User: The target is an HPr family phosphocarrier protein from Eubacteriales.

Target: MLEFKVLLNMIEDAKKFVSIASKYNMDIIARNPKSIYEVDASSIMGMFSLDLSDPIIITTNNDELGRKFKTEVKKYIVH

Starting antibody Fv, numbered sequentially along each chain: VH: QVQLVQSGAEMKKPGSSVKVSCKASGGTFRSLEADWVRQAPGQGLEWMGGIAITSGETKYAEKFQGRLTITADRATNTAYMELSSLRFEDTAIYYCARKLFSLNRIEDSWYWGQGTLVTVSS VL: DIVMTQSPLSLPVTPGEPASISCRSNQSLQNNFGVLLLNWYLQRPGQSPQVLIYFASQRAPGVPDRFSGSGSGTDFTLKISRVEAEDVGVYYCMQMFDEPYTFGPGTKVDIK

Co-folded model of the target and the binder:
Amino acid sequence: MLEFKVLLNMIEDAKKFVSIASKYNMDIIARNPKSIYEVDASSIMGMFSLDLSDPIIITTNNDELGRKFKTEVKKYIVH
Amino acid sequence: QVQLVQSGAEMKKPGSSVKVSCKASGGTFRSLEADWVRQAPGQGLEWMGGIAITSGETKYAEKFQGRLTITADRATNTAYMELSSLRFEDTAIYYCARKLFSLNRIEDSWYWGQGTLVTVSS
Amino acid sequence: DIVMTQSPLSLPVTPGEPASISCRSNQSLQNNFGVLLLNWYLQRPGQSPQVLIYFASQRAPGVPDRFSGSGSGTDFTLKISRVEAEDVGVYYCMQMFDEPYTFGPGTKVDIK
Repeated sequence: MLEFKVLLNMIEDAKKFVSIASKYNMDIIARNPKSIYEVDASSIMGMFSLDLSDPIIITTNNDELGRKFKTEVKKYIVH
Repeated sequence: QVQLVQSGAEMKKPGSSVKVSCKASGGTFRSLEADWVRQAPGQGLEWMGGIAITSGETKYAEKFQGRLTITADRATNTAYMELSSLRFEDTAIYYCARKLFSLNRIEDSWYWGQGTLVTVSS
Repeated sequence: DIVMTQSPLSLPVTPGEPASISCRSNQSLQNNFGVLLLNWYLQRPGQSPQVLIYFASQRAPGVPDRFSGSGSGTDFTLKISRVEAEDVGVYYCMQMFDEPYTFGPGTKVDIK
């Protein structure tokens, strides 16, 4: 299980992130910190249902594909 | 096809505890959260709390805080709730609802277990 | 906690006729991107609840197109264009805008 934070506070960043996530055959899960509300990162409606004004947590269920995904979305990653 | 199977009915005395299990099996699914909802006889649905499976983060409705514990075991795809200090008004059907994304990445759908009747009587 | 109300609480129907159920929240369920965090569930007699509508207007997979959802802010409507016998049960709205999640009291739809 791979976990990292991203900031997608611009609409175009969120759209691009979803587009990239949609290319991967694995679970990519997004949530606001300290919330049980989780969404599919490949779902545009799901992602916009989150509070994207702050960093969100991304979790993947495949370490190999997850590392490739993390590299591709590197410019959105924050700490 | 994904199935959520809950543990069987329970007869409990006031002051005791009950632990209900909810196992997910069948098909391909993404297990994201497990929520517990109860329904007293002749009443509506009441959300009790939930757990984000991946992080272990939990949330509880205020009225259950302090006596409700929700846990999950990823290895067995099983979520649990434990309600302590049972009262007569805790008599209800307890449902697990689990947020599972479809194989086609279509939006969130809760799948519901069959329910577990917990009867609290002396 | 967000308080949800429903109207009517009891709705006798004749098959083939339309039906409309109202749900209201005491605060907006619309987030900053315009997403409405309101779901509709149907509980048929003796069964567990099932999702009909999510995000106020999106039909869940397998739900017939006679079911439609609409609304904005605090006011939401579920419509059944032509009621069928299998549509009998209790309809609940539920908000997922803020934890704790809360349900409306339910609308019992029954054949007249």

Reply: All structures and outcomes here are computed predictions, not laboratory measurements.

User: Heavy-chain G50, in CDR-H2, grazes target I36. Hypothetically, would G50L make binding worse or better?

Reply: Far worse, by prediction. No reliable pose emerges, so the new contacts are unknown. Leucine may crowd the space around I36.

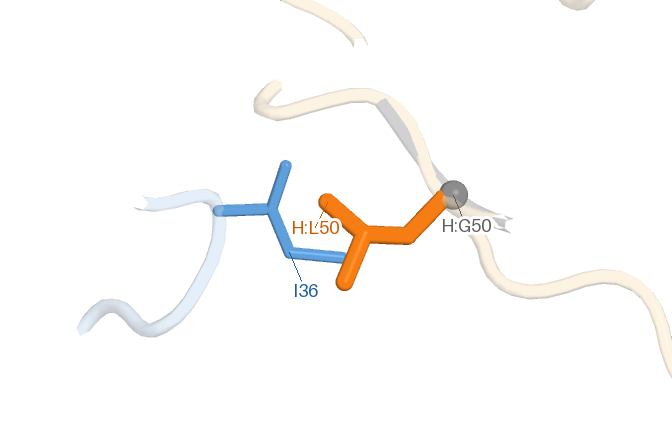
Heavy-chain G50L overlaid on the earlier pose near target I36, with the old side chain gray, the new orange and the target blue. Each close-up shows one of several predicted models, with close polar atoms joined by dashes; the description keeps to bonds found in a majority of the models.

User: Light-chain Y101, in CDR-L3, brushes target I36 and Y37. Is Y101R an upgrade or a downgrade?

Reply: A large predicted upgrade, and now the running best. Arginine and heavy-chain W47 settle against target I36, and heavy-chain K99 hydrogen-bonds to target Y37, though heavy-chain R105 loses its salt bridge to target D40. A snugger fit around I36 may explain the gain in this background.

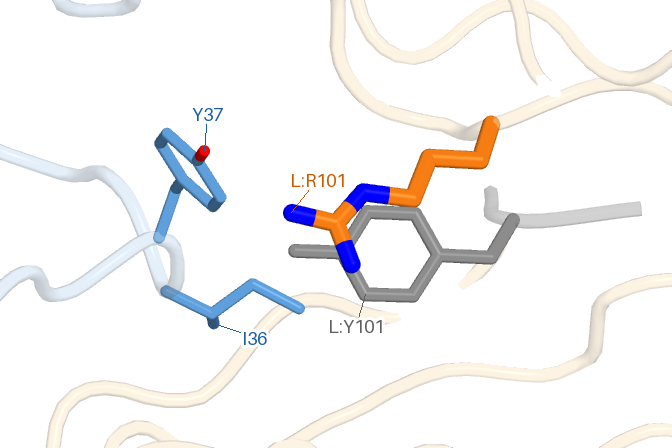
Light-chain Y101R beside target I36 and Y37.

User: Heavy-chain T54, in CDR-H2, hydrogen-bonds to target E38 and touches T59, while light-chain R101 meets target I36. Heavy-chain T54S with light-chain R101Y: gain, loss, or wash?

Reply: A predicted loss. Serine keeps a bond to E38, but tyrosine only skims target I36 and Y37, and heavy-chain E33 and W47 leave I36. Looser packing may be responsible, though neither mutation can be singled out.

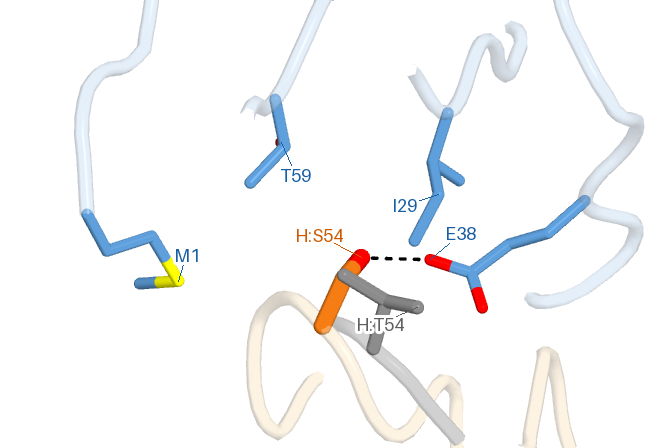
Heavy-chain T54S near target I29, E38 and T59.

User: Light-chain F33, in CDR-L1, lies against target N9, M10, I11, A14, F48 and L52. Is binding worse or better with F33N?

Reply: Better, as modelled, so it joins the running best. Asparagine retains contact with target F48 and hydrogen-bonds to the F48 and L50 backbone. Light-chain N31 and heavy-chain R30 gain backbone bonds to target S49 and M26, respectively. Pairing an amide with exposed backbone apparently outweighs the lost aromatic packing.

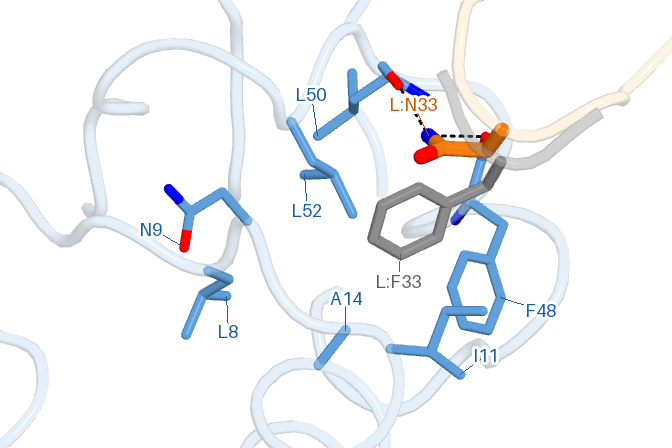
Light-chain F33N near target I11, F48, L50 and L52.

User: Light-chain R101 still rests on target I36. Any binding benefit from R101Y alone?

Reply: No predicted benefit, no harm, so arginine stays. Tyrosine now packs against I36 too, suggesting that this contact matters more than charge, and that arginine's advantage depends on the surrounding design.

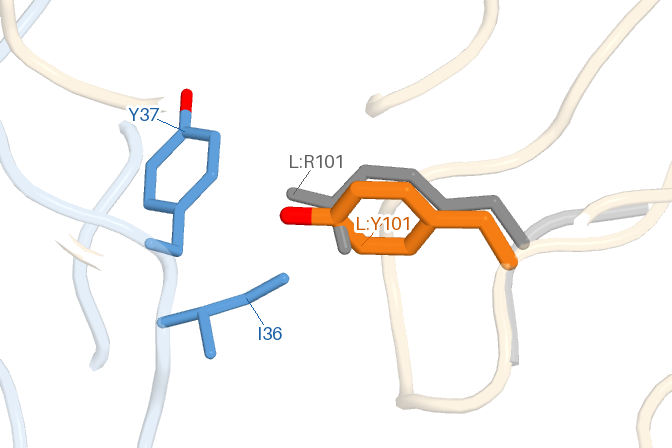
Light-chain R101Y beside target I36 and Y37.

User: Light-chain E99, in CDR-L3, hydrogen-bonds to target S35 and the I36 backbone. Should I expect E99W to leave binding intact, or change it?

Reply: Expect a large change for the worse. Tryptophan touches I36 but makes neither bond, and heavy-chain R30 loses its salt bridge to target D40. This target loop seems to need a well-placed hydrogen-bond acceptor.

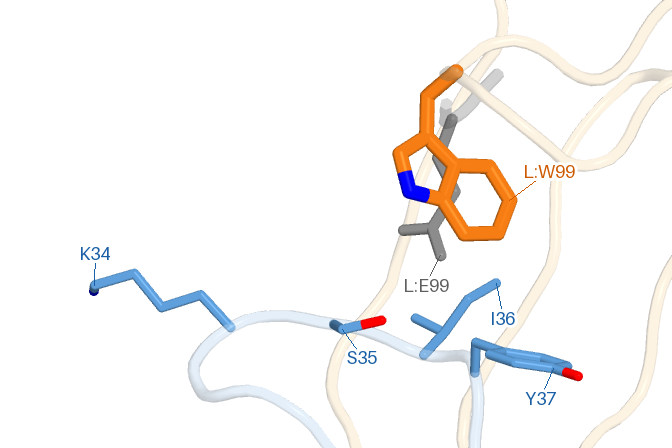
Light-chain E99W beside target S35 and I36.

User: Heavy-chain L32, in CDR-H1, touches target V39, and light-chain N33 bonds to the target's F48 and L50 backbone. Would heavy-chain L32W with light-chain N33T make binding worse or better?

Reply: Worse, by prediction. Tryptophan only grazes target E38. Threonine contacts target F48 and L52 and keeps the F48 bond, but loses the L50 bond. Either an ill-fitting ring or the missing amide could be responsible.

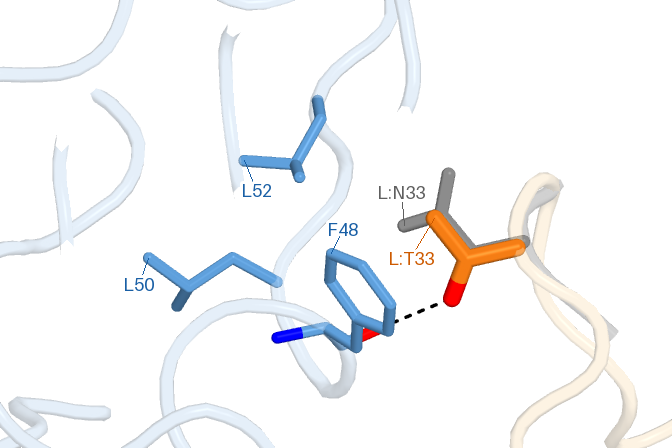
Light-chain N33T near target F48, L50 and L52.

User: Heavy-chain R30, in CDR-H1, forms salt bridges with target D27 and D40 and bonds to the M26 backbone. Heavy-chain S55, in CDR-H2, touches target R31 and bonds to E38. Is R30S/S55Y an upgrade or a downgrade?

Reply: A predicted downgrade. Serine bonds to D27 and tyrosine touches R31, but the salt bridges and the bonds from S55 vanish. Both mutations plausibly weaken pairing with this acidic surface.

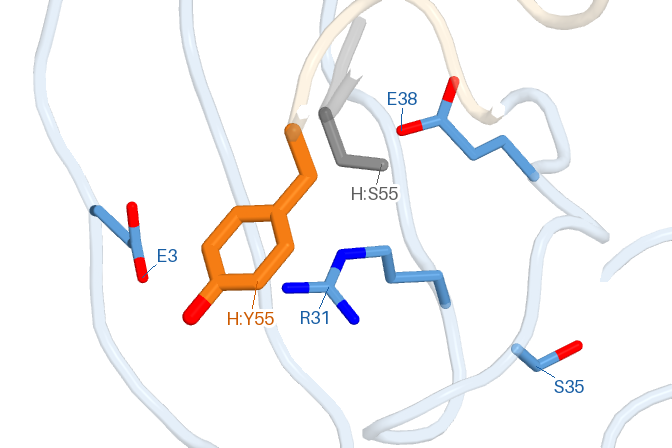
Heavy-chain S55Y near target R31 and E38.

User: Light-chain Q58, in CDR-L2, scarcely reaches target M45. Quick check on Q58I: gain, loss, or wash?

Reply: A predicted wash, so glutamine stays. Isoleucine's contact with M45 is equally faint, probably too peripheral to matter.

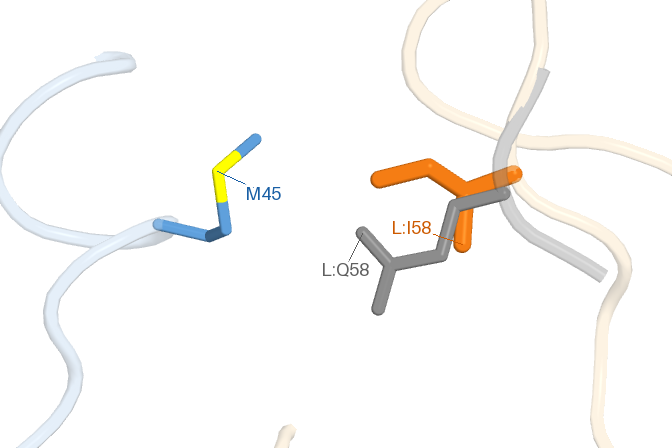
Light-chain Q58I near target M45.

User: Heavy-chain D35, in CDR-H1, brushes target I36, while light-chain E99 bonds to target S35 and I36. Is binding worse or better with heavy-chain D35M plus light-chain E99D?

Reply: Worse, as modelled. Methionine finds no lasting contact, and aspartate merely skims I36. It keeps glutamate's charge but may be too short to make the bonds, although D35M could also contribute.

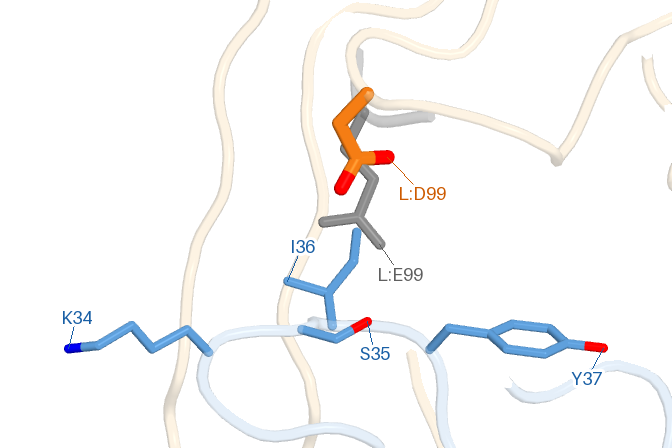
Light-chain E99D beside target S35 and I36.

User: Heavy-chain A52, in CDR-H2, sits against target I36 and E38. Light-chain N31, in CDR-L1, bonds to the target's F48, S49 and L50 backbone. Any benefit from heavy-chain A52L with light-chain N31K?

Reply: None. The pair is a severe predicted liability. Without a dependable pose, contacts cannot explain it, though leucine might cause crowding and lysine might disrupt the backbone bonds.

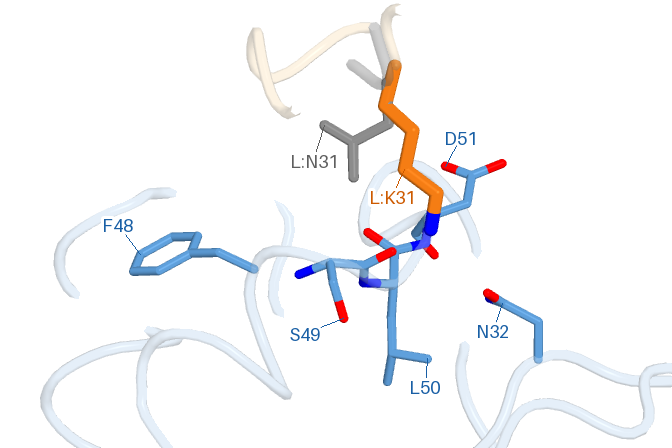
Light-chain N31K overlaid on the earlier pose near target F48, S49 and L50.

User: Heavy-chain I106, in CDR-H3, leans on target S42. Should I expect I106T to leave binding intact, or change it?

Reply: Expect it to stay intact. Threonine makes no consistent contact, so that packing looks dispensable. The running best keeps isoleucine.

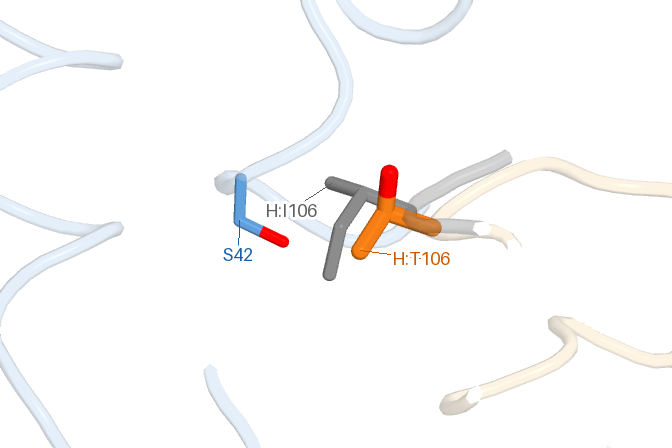
Heavy-chain I106T near target S42.

User: Light-chain E99 bonds to target S35 and I36, and light-chain R101 touches that same I36. Would E99R/R101P make binding worse or better?

Reply: Far worse, by prediction. The new arginine bonds to S35 and touches target Y37, which proline hardly reaches. Neither holds I36, and heavy-chain E33 loses it too, which likely hurts this mutant.

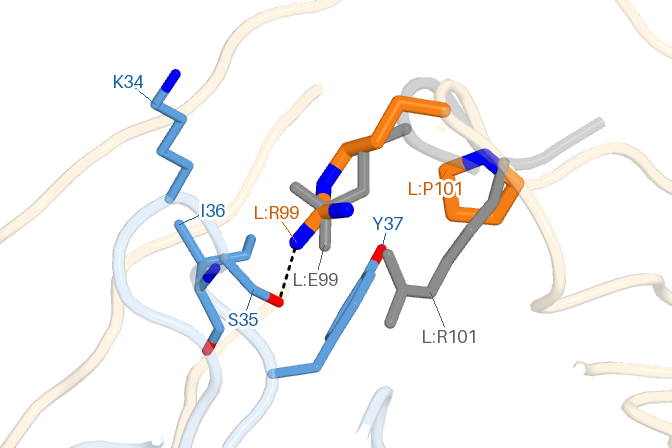
Light-chain E99R/R101P beside target S35, I36 and Y37.

User: Heavy-chain A52 touches target I36 and E38, while heavy-chain T54 touches target I29 and T59 and bonds to E38. Is A52G/T54S an upgrade or a downgrade?

Reply: A predicted upgrade, and the new running best. Glycine only brushes I36 and E38, while serine keeps I29 and a backbone bond to E38. These sparser contacts do not explain the gain. Perhaps smaller residues let the loop settle, but neither mutation earns the credit alone.

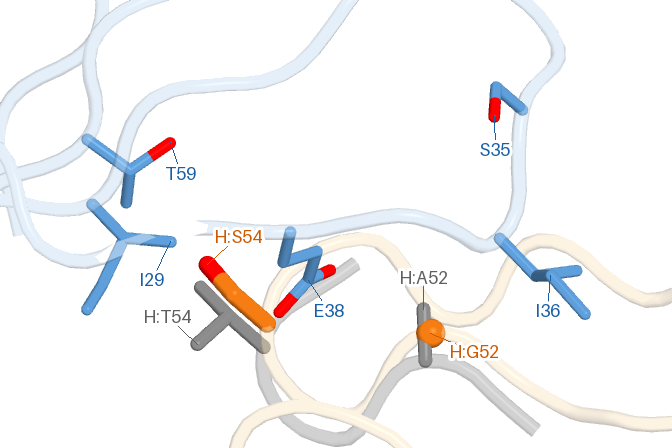
Heavy-chain A52G/T54S near target I29, I36, E38 and T59.

User: Heavy-chain L32 now rests against target E38 and V39. L32V: gain, loss, or wash?

Reply: A predicted loss. Valine meets target I29 instead, heavy-chain S54 loses that residue, and heavy-chain K99 loses its bond to target Y37. Valine probably lacks leucine's reach.

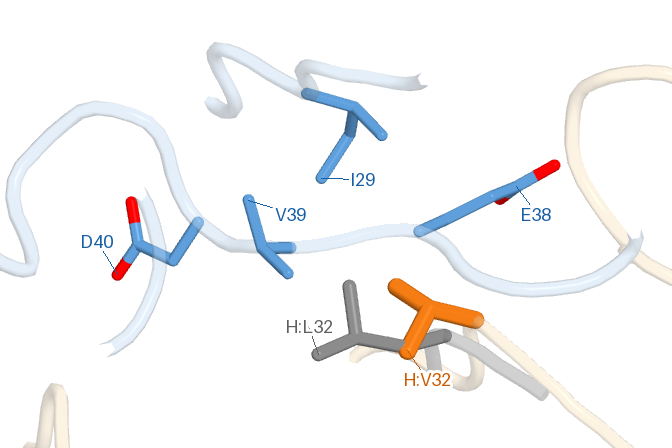
Heavy-chain L32V near target I29, E38 and V39.

User: Which design is best overall?

Reply: The one carrying heavy-chain A52G/T54S and light-chain F33N/Y101R. It is predicted to bind far better than the start, with a confidently modelled interface.

Its sequence: VH: QVQLVQSGAEMKKPGSSVKVSCKASGGTFRSLEADWVRQAPGQGLEWMGGIGISSGETKYAEKFQGRLTITADRATNTAYMELSSLRFEDTAIYYCARKLFSLNRIEDSWYWGQGTLVTVSS VL: DIVMTQSPLSLPVTPGEPASISCRSNQSLQNNNGVLLLNWYLQRPGQSPQVLIYFASQRAPGVPDRFSGSGSGTDFTLKISRVEAEDVGVYYCMQMFDEPRTFGPGTKVDIK

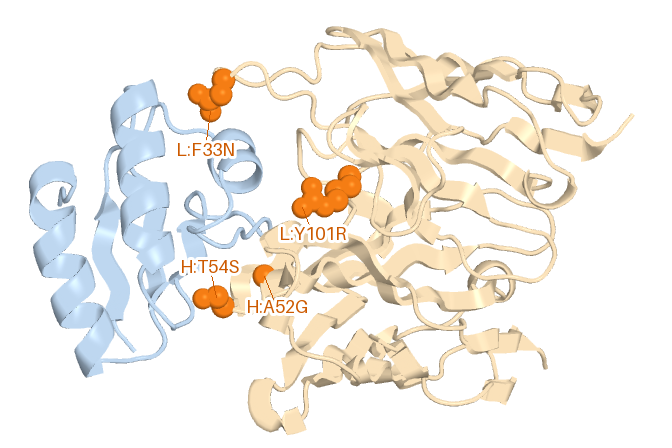
The final complex, with the target pale blue, the binder pale orange and the mutated side chains as orange spheres.

User: What does this target want from a binder?

Reply: The predictions favor a close grip on the target loop from K34 to D40. Light-chain E99 supplies a long hydrogen-bond acceptor, while light-chain R101 and heavy-chain E33 and W47 surround target I36. Tyrosine serves about as well as that arginine once light-chain N33 is present. Heavy-chain K99 and S55 bond to target Y37 and E38, and heavy-chain L32 offers a medium-sized hydrophobic contact.

On either side, they favor heavy-chain R30's positive charge against target D27 and D40, and the amides of light-chain N31 and N33 against the target backbone from F48 to L50.

They also favor keeping heavy-chain positions 50, 52 and 54 small, and argue against shortening heavy-chain L32 or replacing light-chain E99. The preferences at heavy-chain 30, 52, 54 and 55 and light-chain 31 are less certain, since they rest on paired mutations.